# An antibody Fv against an ASCH domain protein

The target was an ASCH domain-containing protein from Bacillota, possibly a single domain of a longer chain. The site took in the N-terminal strand, several helices and the loops around them.

Target sequence: MHLYEEPFKMIKSGQKKIELRLNDEKRQKIKIGDTIVFSKIPDCNERIEVKVTGLLHYASFKELYTDIPFHLFGRENKSMDWMLQGTYEIYDKEREEKYGALGIRIEKIRVYSV

Starting Fv: VH: QVQLVESGPEMRKPGESLKISCKTSGYSFGIYDIAWVRQLPGKGLQWMGIIDYEEDYIRYHPSVQGHVTMSTDSSLTTAYLQWSSLKASDTGIYYCARFDLYSSNYYDQFSWGQGTLVTVSS VL: DIQLTQSPDSLAVSLGERATINCKSSQSLRLILYGVNSLAWYQHKSGQPPKLLFFWGSFRASGVSDRFSGSGSGTDFTLTIDNLQAEDVALYYCQHLGHQGANFGQGTKLEIK

The two are predicted to dock like this:
């Protein structure tokens, strides 16, 4: 999986402990105990290996953000409106209705260069 | 490694039907959207619409809404674009493209077909 | 509905010189969660599919020469080609990528002067 520099740095530093996705068919295959490898884009020269420690299912991103403190996504001093605006710039509301939202709790295993 | 192979050139007359195809292959299957992009004579690239491989999400550009139909066959990993009644103004090159708009992971899934020339003339 | 306006519509630049193409969007393309812009640049040569040059505004695609650079943010974006080569003759497009649509700019024709 690939991450932009900002979310990659947040996971590397331990600020971000929950990754957010649509619970689409690909994400429905994720199991607790799985290992995910994130590659930092654009260089793909640095990687973070994480273990999935929790899967948090919600009908919507609003319900997810109401239940989970924002600092676990690596965000501080942000409003609900700011979080939802940013989320819907990326994710389609029709697909949110179909699949729902998924919080993936992660624990960093290692960071390495390629 | 992801490949999109479109069907060959087509010649038709106005009012005829046509269905063109975009066969996809690679190791990332079943979780991506297919877009159709056209280039009409003397025009730039125009986005026509997007469809997922299960047909659960279909969106048309207003300029082609009601004139074309997008579909998929997930068992054949193939997307289709079809007209029930072609117009001369449909003459152009039609590209299929694959990309994932929903994650930071779209690099590996941004691929283009080679284009299908559709010629519609009396 | 996001519209992209490129400038100029065409330009001619001498070999070895710099070409500059601008793209202006009707709305900000910044994705606030990621701090990137939902804009791509393409090179399109006749008889070939479009070739991705940059995505997220300024991120270089694999296999794209260092002579090319993408810059800008929000509503104003620039593609720059340094040390222009004959092989750079093509049409160039900016594109917004969003879940509501994927509109292109009108294109810019680049020629050797």
């Amino acid at each position: 999986m690939h991450l932009y520099e900002e979310p990659f740095k947040m996971i590397k530093s331990g600020q971000k402990k929950i990754e957010l996705r649509l619970n689409d068919e690909k994400r429905q295959k994720i199991k607790i105990g799985d290992t995910i490898v994130f590659s930092k884009i654009p260089d793909c020269n640095e990687r973070i290996e994480v273990k999935v420690t929790g899967l948090l299912h919600y009908a919507s991103f609003k319900e997810l953000y109401t239940d989970i403190p924002f600092h676990l996504f690596g965000r501080e001093n942000k409003s609900m409106d700011w979080m939802l605006q940013g989320t819907y710039e990326i994710y389609d509301k029709e697909r949110e209705e179909k699949y729902g939202a998924l919080g993936i709790r992660i624990e960093k295993i290692r960071v390495y260069s390629v | 490694q992801v490949q999109l192979v479109e069907s060959g050139p087509e010649m038709r007359k106005p009012g005829e039907s046509l269905k063109i195809s975009c066969k996809t292959s690679g190791y990332s299957f079943g979780i991506y959207d297919i877009a159709w992009v056209r280039q009409l004579p003397g025009k730039g690239l125009q986005w026509m619409g997007i469809i997922d491989y299960e047909e659960d999400y279909i969106r048309y550009h207003p300029s082609v809404q009601g004139h074309v139909t997008m579909s998929t066959d997930s068992s054949l990993t193939t997307a289709y674009l079809q007209w029930s009644s072609l117009k001369a103004s449909d003459t152009g090159i039609y590209y299929c493209a694959r990309f994932d708009l929903y994650s930071s992971n779209y690099y590996d899934q941004f691929s283009w077909g080679q284009g299908t020339l559709v010629t519609v003339s009396s | 509905d996001i519209q992209l306006t490129q400038s100029p519509d065409s330009l001619a630049v001498s070999l070895g010189e710099r070409a500059t193409i601008n793209c202006k969007s009707s709305q900000s393309l910044r994705l606030i969660l990621y701090g990137v812009n939902s804009l791509a640049w393409y090179q399109h040569k006749s008889g070939q599919p479009p070739k991705l040059l940059f995505f997220w505004g300024s991120f270089r695609a694999s296999g794209v020469s260092d002579r090319f650079s993408g810059s800008g943010s929000g509503t104003d974006f620039t593609l720059t080609i340094d040390n222009l080569q004959a092989e750079d003759v093509a049409l160039y497009y900016c594109q917004h990528l969003g879940h509501q649509g994927a509109n292109f700019g009108q294109g810019t024709k680049l020629e050797i002067k």

HC and LC mark the antibody's heavy and light chains, each numbered sequentially; residues without either label belong to the target. All structures and outcomes were computed, not measured, by comparing predicted interfaces. A script chose the swaps, which were carried forward only when a variant beat the running best, initially the starting Fv.

## Around Glu25, Pro42 and Glu6

The first variant changed HC glutamate 54 to leucine and HC tyrosine 107 to serine. HC Glu54 lay near the similarly charged Glu25, while HC Tyr107 grazed Ile41 and Pro42. The calculation had no real preference. HC Leu54 only brushed Glu25, and HC Ser107 made no lasting contact, suggesting that neither the repulsion nor the ring mattered much.

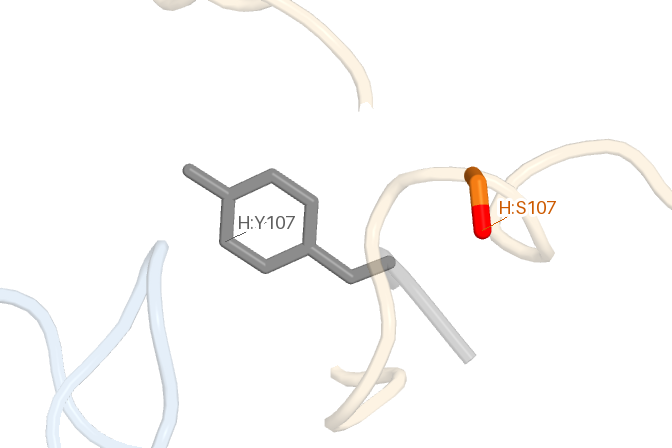
HC tyrosine 107 to serine, with the old binder overlaid on the new pose and no target residue near enough to draw; close-ups show old side chains in gray, new ones in orange and target residues in blue. Only one of the repeated predictions is pictured each time, with dashes for its possible hydrogen bonds; a bond that most other predictions lack is treated as absent in the text.

Next came LC glycine 35 to serine, at a CDR-L1 position just within reach of Glu6. Predicted affinity stayed about level. The serine was in equally faint contact with Glu6, so its hydroxyl apparently found no useful partner.

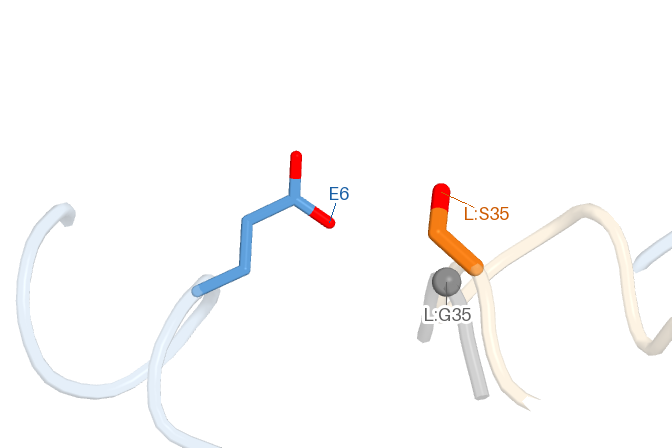
LC glycine 35 to serine, beside Glu6.

## The Trp82–Glu89 helix and the patch near Lys26

One variant combined HC serine 103 to arginine with LC isoleucine 32 to tyrosine. HC Ser103 skimmed Arg21 and Arg27. LC Ile32 rested on Trp82, Gln85, Gly86 and Glu89, with its backbone hydrogen-bonded to Glu89. This pair came out far behind in the prediction, and the Fv could no longer be placed reliably. An arginine might have been repelled by the target's arginines, or a rigid ring might have fitted the helix poorly, but the two effects could not be separated.

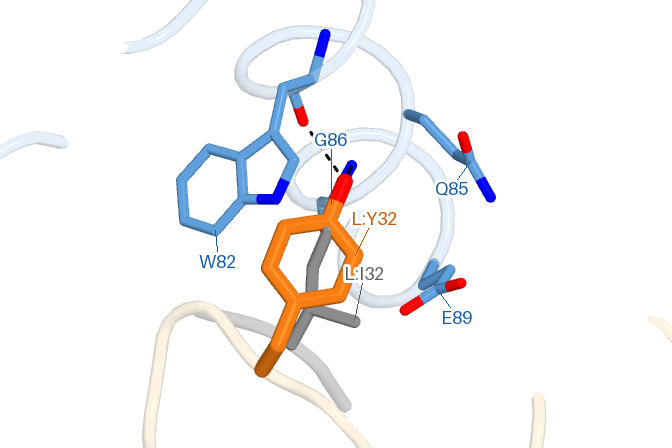
LC isoleucine 32 to tyrosine, with Trp82, Gln85, Gly86 and Glu89.

HC glycine 30 to tyrosine was then paired with HC tyrosine 106 to phenylalanine. The glycine had only fleeting contact with Glu25, and HC Tyr106 had no consistent partner. The prediction was essentially a tie. HC Tyr30 lay against Glu25, and HC Phe106 brushed His2 and Ile41. A ring on an exposed carboxylate probably buried too little surface to help.

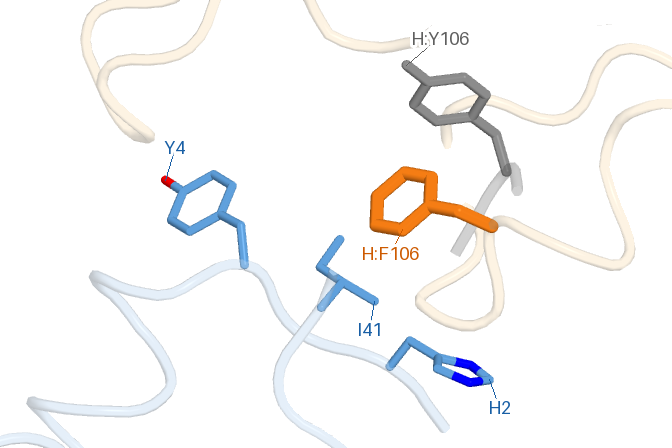
HC tyrosine 106 to phenylalanine, near His2, Tyr4 and Ile41.

## Lys98, Pro42 and the His2 strand

HC aspartate 52 to tyrosine replaced a CDR-H2 residue that formed a salt bridge with Lys98. No appreciable change in affinity was expected. The tyrosine just reached Arg95, and the bridge from HC Asp33 to Arg95 also disappeared. Meanwhile, HC Tyr57 gained a hydrogen bond to Glu94, and HC Glu54 no longer crowded Glu25. These shifts may have cancelled, or the bridges may have been worth little.

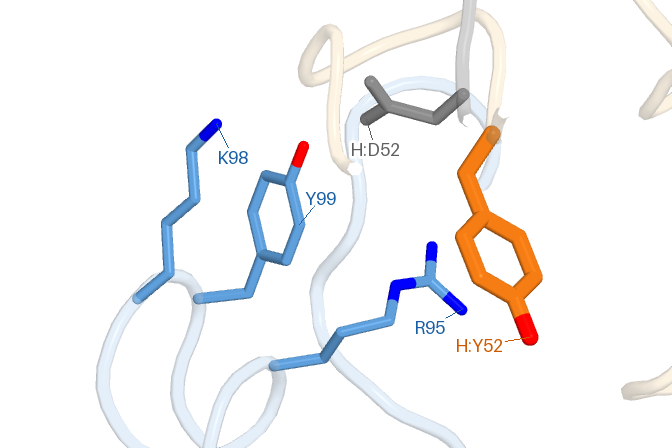
HC aspartate 52 to tyrosine, with Arg95, Lys98 and Tyr99.

In CDR-L2, LC phenylalanine 59 to leucine altered a side chain resting on Pro42. The variant drew level with the running best in the calculation. Leucine covered the same proline, so a nonaromatic hydrophobe seemed sufficient.

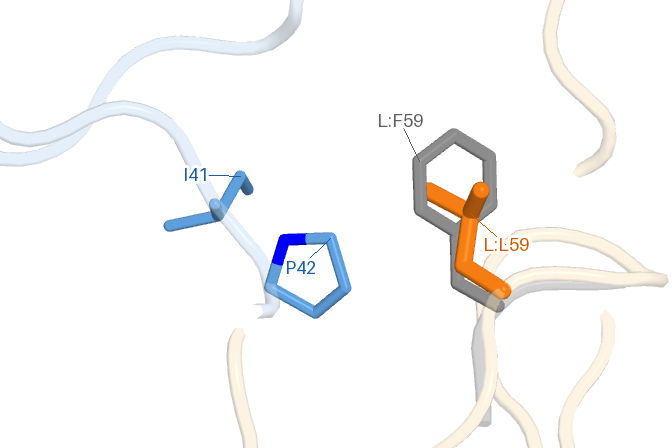
LC phenylalanine 59 to leucine, next to Ile41 and Pro42.

HC tyrosine 107 to alanine, made alone, removed the ring that skirted Ile41 and Pro42. It was neither favored nor disfavored by the calculation. The alanine had no persistent contact, implying that the ring had contributed little.

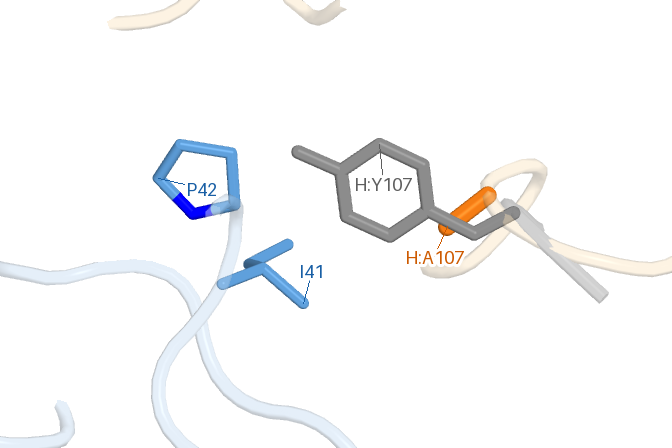
HC tyrosine 107 to alanine, with Ile41 and Pro42.

Another variant joined HC serine 104 to alanine with HC tyrosine 107 to threonine. The serine hydrogen-bonded to the His2 backbone, and the tyrosine still sat at the fringe of Ile41 and Pro42. Modelled affinity hardly moved. HC Ala104 lightly touched His2, Tyr4 and Ile41, HC Thr107 held no contact, and HC Arg59 lost its salt bridge to Glu94. The serine's hydrogen bond appeared dispensable here.

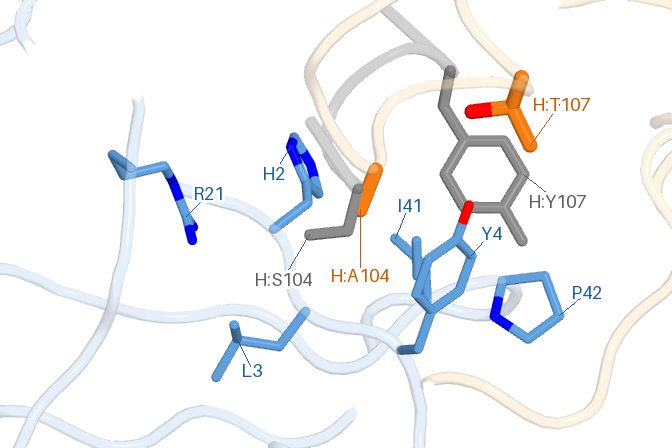
HC serine 104 to alanine and HC tyrosine 107 to threonine, with His2, Tyr4, Ile41 and Pro42 among the residues shown.

## CDR-L1 at Glu89 and CDR-H3 near Arg21

LC isoleucine 32 to arginine changed the residue lying across Trp82, Gln85, Gly86 and Glu89. This single swap was expected to enhance affinity greatly, and the variant became the running best. Arginine preserved the packing and the backbone hydrogen bond, while adding a hydrogen bond to Gln85 and a salt bridge to Glu89. Its flexible stem probably stood in for isoleucine as its charged tip engaged the helix's polar side chains, a combination tyrosine could not offer.

Elsewhere, LC Phe59 picked up Tyr4, and the HC Glu54 repulsion with Glu25 vanished. The bridges from HC Asp52 to Lys98 and HC Arg59 to Glu94 were lost, another sign that they were expendable.

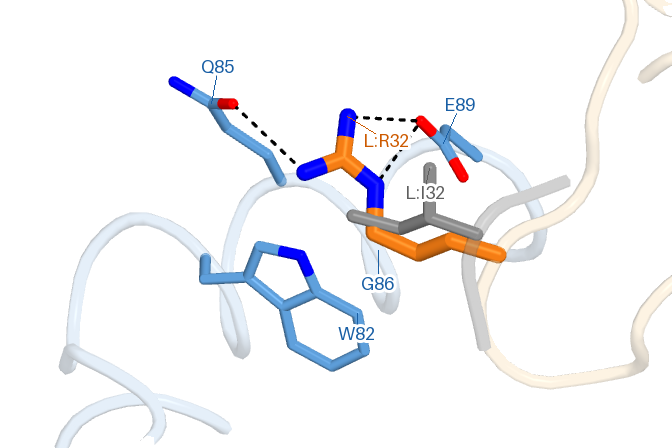
LC isoleucine 32 to arginine, with Trp82, Gln85, Gly86 and Glu89.

On this background came HC serine 104 to aspartate, where the serine now only grazed His2 and Ile41. The calculation rated the two designs about equal. The aspartate formed salt bridges with Arg21 and Arg27, while LC Phe55 gained Pro42 and LC Phe59 left Tyr4. The cost of stripping water from the charges may have offset their attraction.

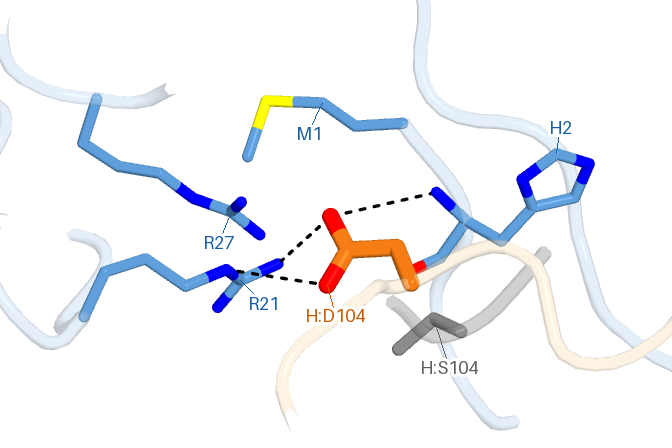
HC serine 104 to aspartate, with Met1, His2, Arg21 and Arg27.

HC serine 103 to aspartate arrived together with LC valine 36 to isoleucine. The serine had no stable partner at this stage, and the valine leaned on Tyr4. The variant came out ahead in the prediction, and both swaps were carried forward. HC Asp103 packed against His2, hydrogen-bonded to it and formed a salt bridge with Lys26. LC Ile36 stayed on Tyr4, which LC Phe59 released, while LC Phe55 and LC Trp56 settled onto Pro42.

An acid plausibly suited this basic patch, consistent with the earlier setback involving HC Arg103. Better packing around the isoleucine was also possible, however, and neither swap was tested alone.

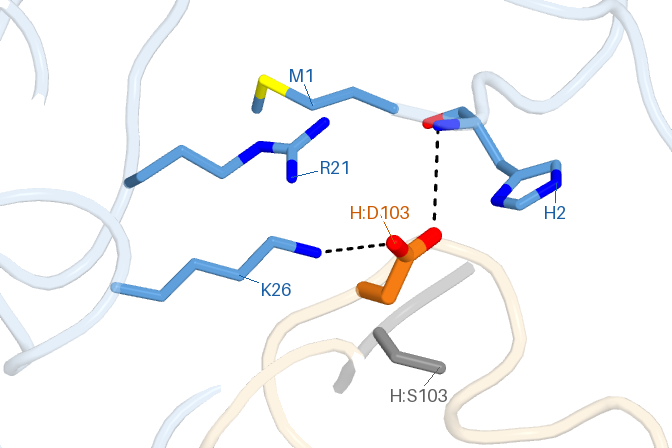
HC serine 103 to aspartate, with Met1, His2, Arg21 and Lys26.

HC serine 104 to aspartate was then tried in the new running best. Here the serine lay against His2 and Tyr4, hydrogen-bonding to the His2 backbone and, through its own backbone, to Tyr4. The predicted result was again a draw. The aspartate bridged to Arg21 and Arg27 but gave up the serine's contacts and approached the negative Asp24, so gains and losses may have balanced.

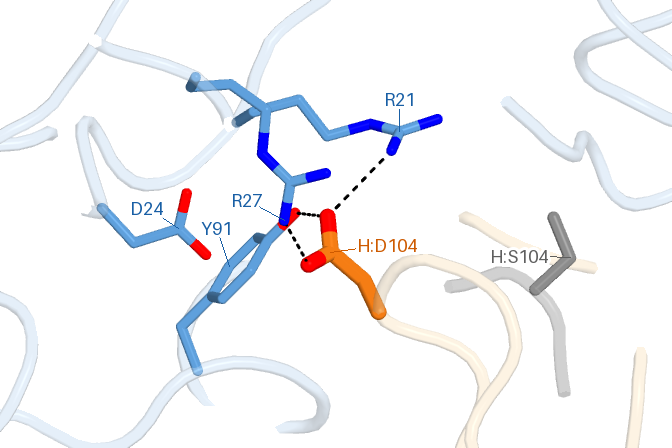
HC serine 104 to aspartate, with the old binder overlaid on the new pose, beside Arg21, Asp24, Arg27 and Tyr91.

## The Tyr88–Lys98 stretch

HC aspartate 56 to threonine changed a residue that both packed against Lys98 and paired with its charge. Expected affinity remained much the same. Threonine kept the packing and made a hydrogen bond instead, suggesting that a neutral polar partner was enough.

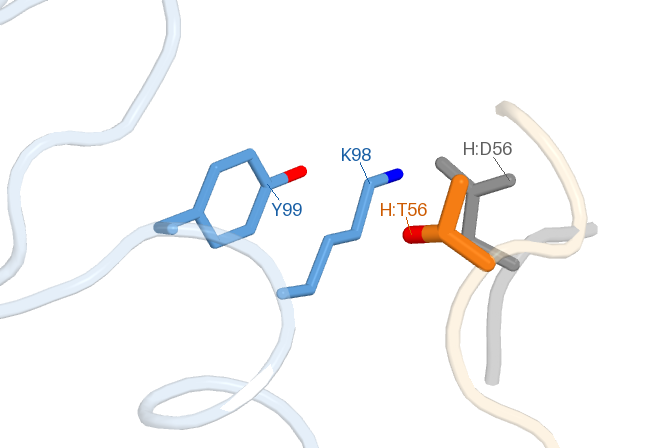
HC aspartate 56 to threonine, with Lys98 and Tyr99.

In CDR-L3, LC histidine 99 to valine replaced a side chain that hydrogen-bonded to the Tyr88 backbone and touched Tyr91 and Asp92. The calculation found little to choose between them. Valine lost the hydrogen bond but nestled against Ile90, Tyr91 and Asp92, and HC Arg59 regained Glu94. Those contacts may have made up the difference.

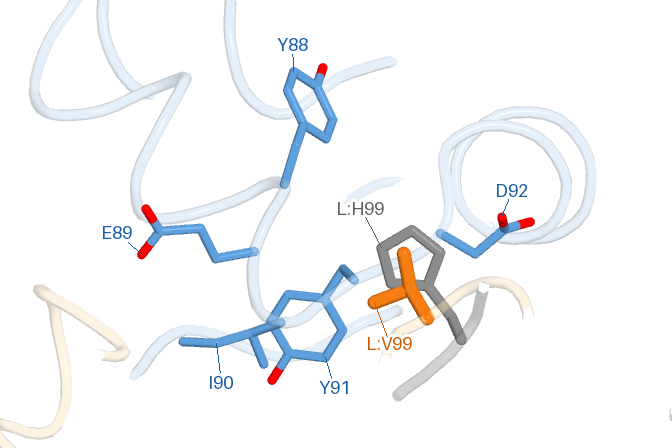
LC histidine 99 to valine, beside the segment from Tyr88 to Asp92.

## What the predictions favored at this site

The best design overall carried LC Arg32, LC Ile36 and HC Asp103. It came out far ahead of the starting Fv in the prediction, with a confidently modelled interface.

Final Fv: VH: QVQLVESGPEMRKPGESLKISCKTSGYSFGIYDIAWVRQLPGKGLQWMGIIDYEEDYIRYHPSVQGHVTMSTDSSLTTAYLQWSSLKASDTGIYYCARFDLYDSNYYDQFSWGQGTLVTVSS VL: DIQLTQSPDSLAVSLGERATINCKSSQSLRLRLYGINSLAWYQHKSGQPPKLLFFWGSFRASGVSDRFSGSGSGTDFTLTIDNLQAEDVALYYCQHLGHQGANFGQGTKLEIK

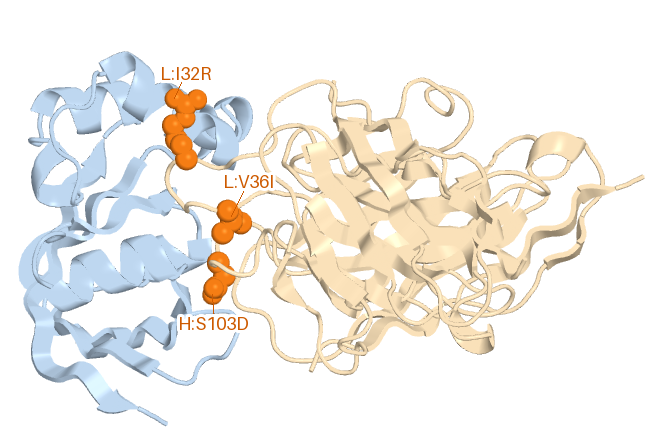
The final complex, with the target in pale blue, the binder in pale orange and side chains that differ from the start as orange spheres.

The clearest predicted preference was for arginine at LC position 32, able to pack along the Trp82–Glu89 helix while bonding to Gln85 and Glu89. The calculation also favored an aspartate at HC 103, facing His2 and Lys26, together with an isoleucine at LC 36 on Tyr4.

Around these, LC Leu33 covered Trp82, Gly86, Thr87 and Ile90, LC Tyr34 and LC Trp56 packed on Tyr4, and HC Tyr102 lay against Leu22, Asp24, Tyr91 and Arg95. These hydrophobic and aromatic residues appeared to carry much of the modelled interface, although none was varied.

The predictions tolerated smaller side chains at HC 107, leucine at LC 59, valine at LC 99 and neutral residues at HC 52 or HC 56. Salt bridges from HC 104 brought no net predicted gain. The combination to avoid was arginine at HC 103, beside the basic patch, with tyrosine at LC 32 on the helix.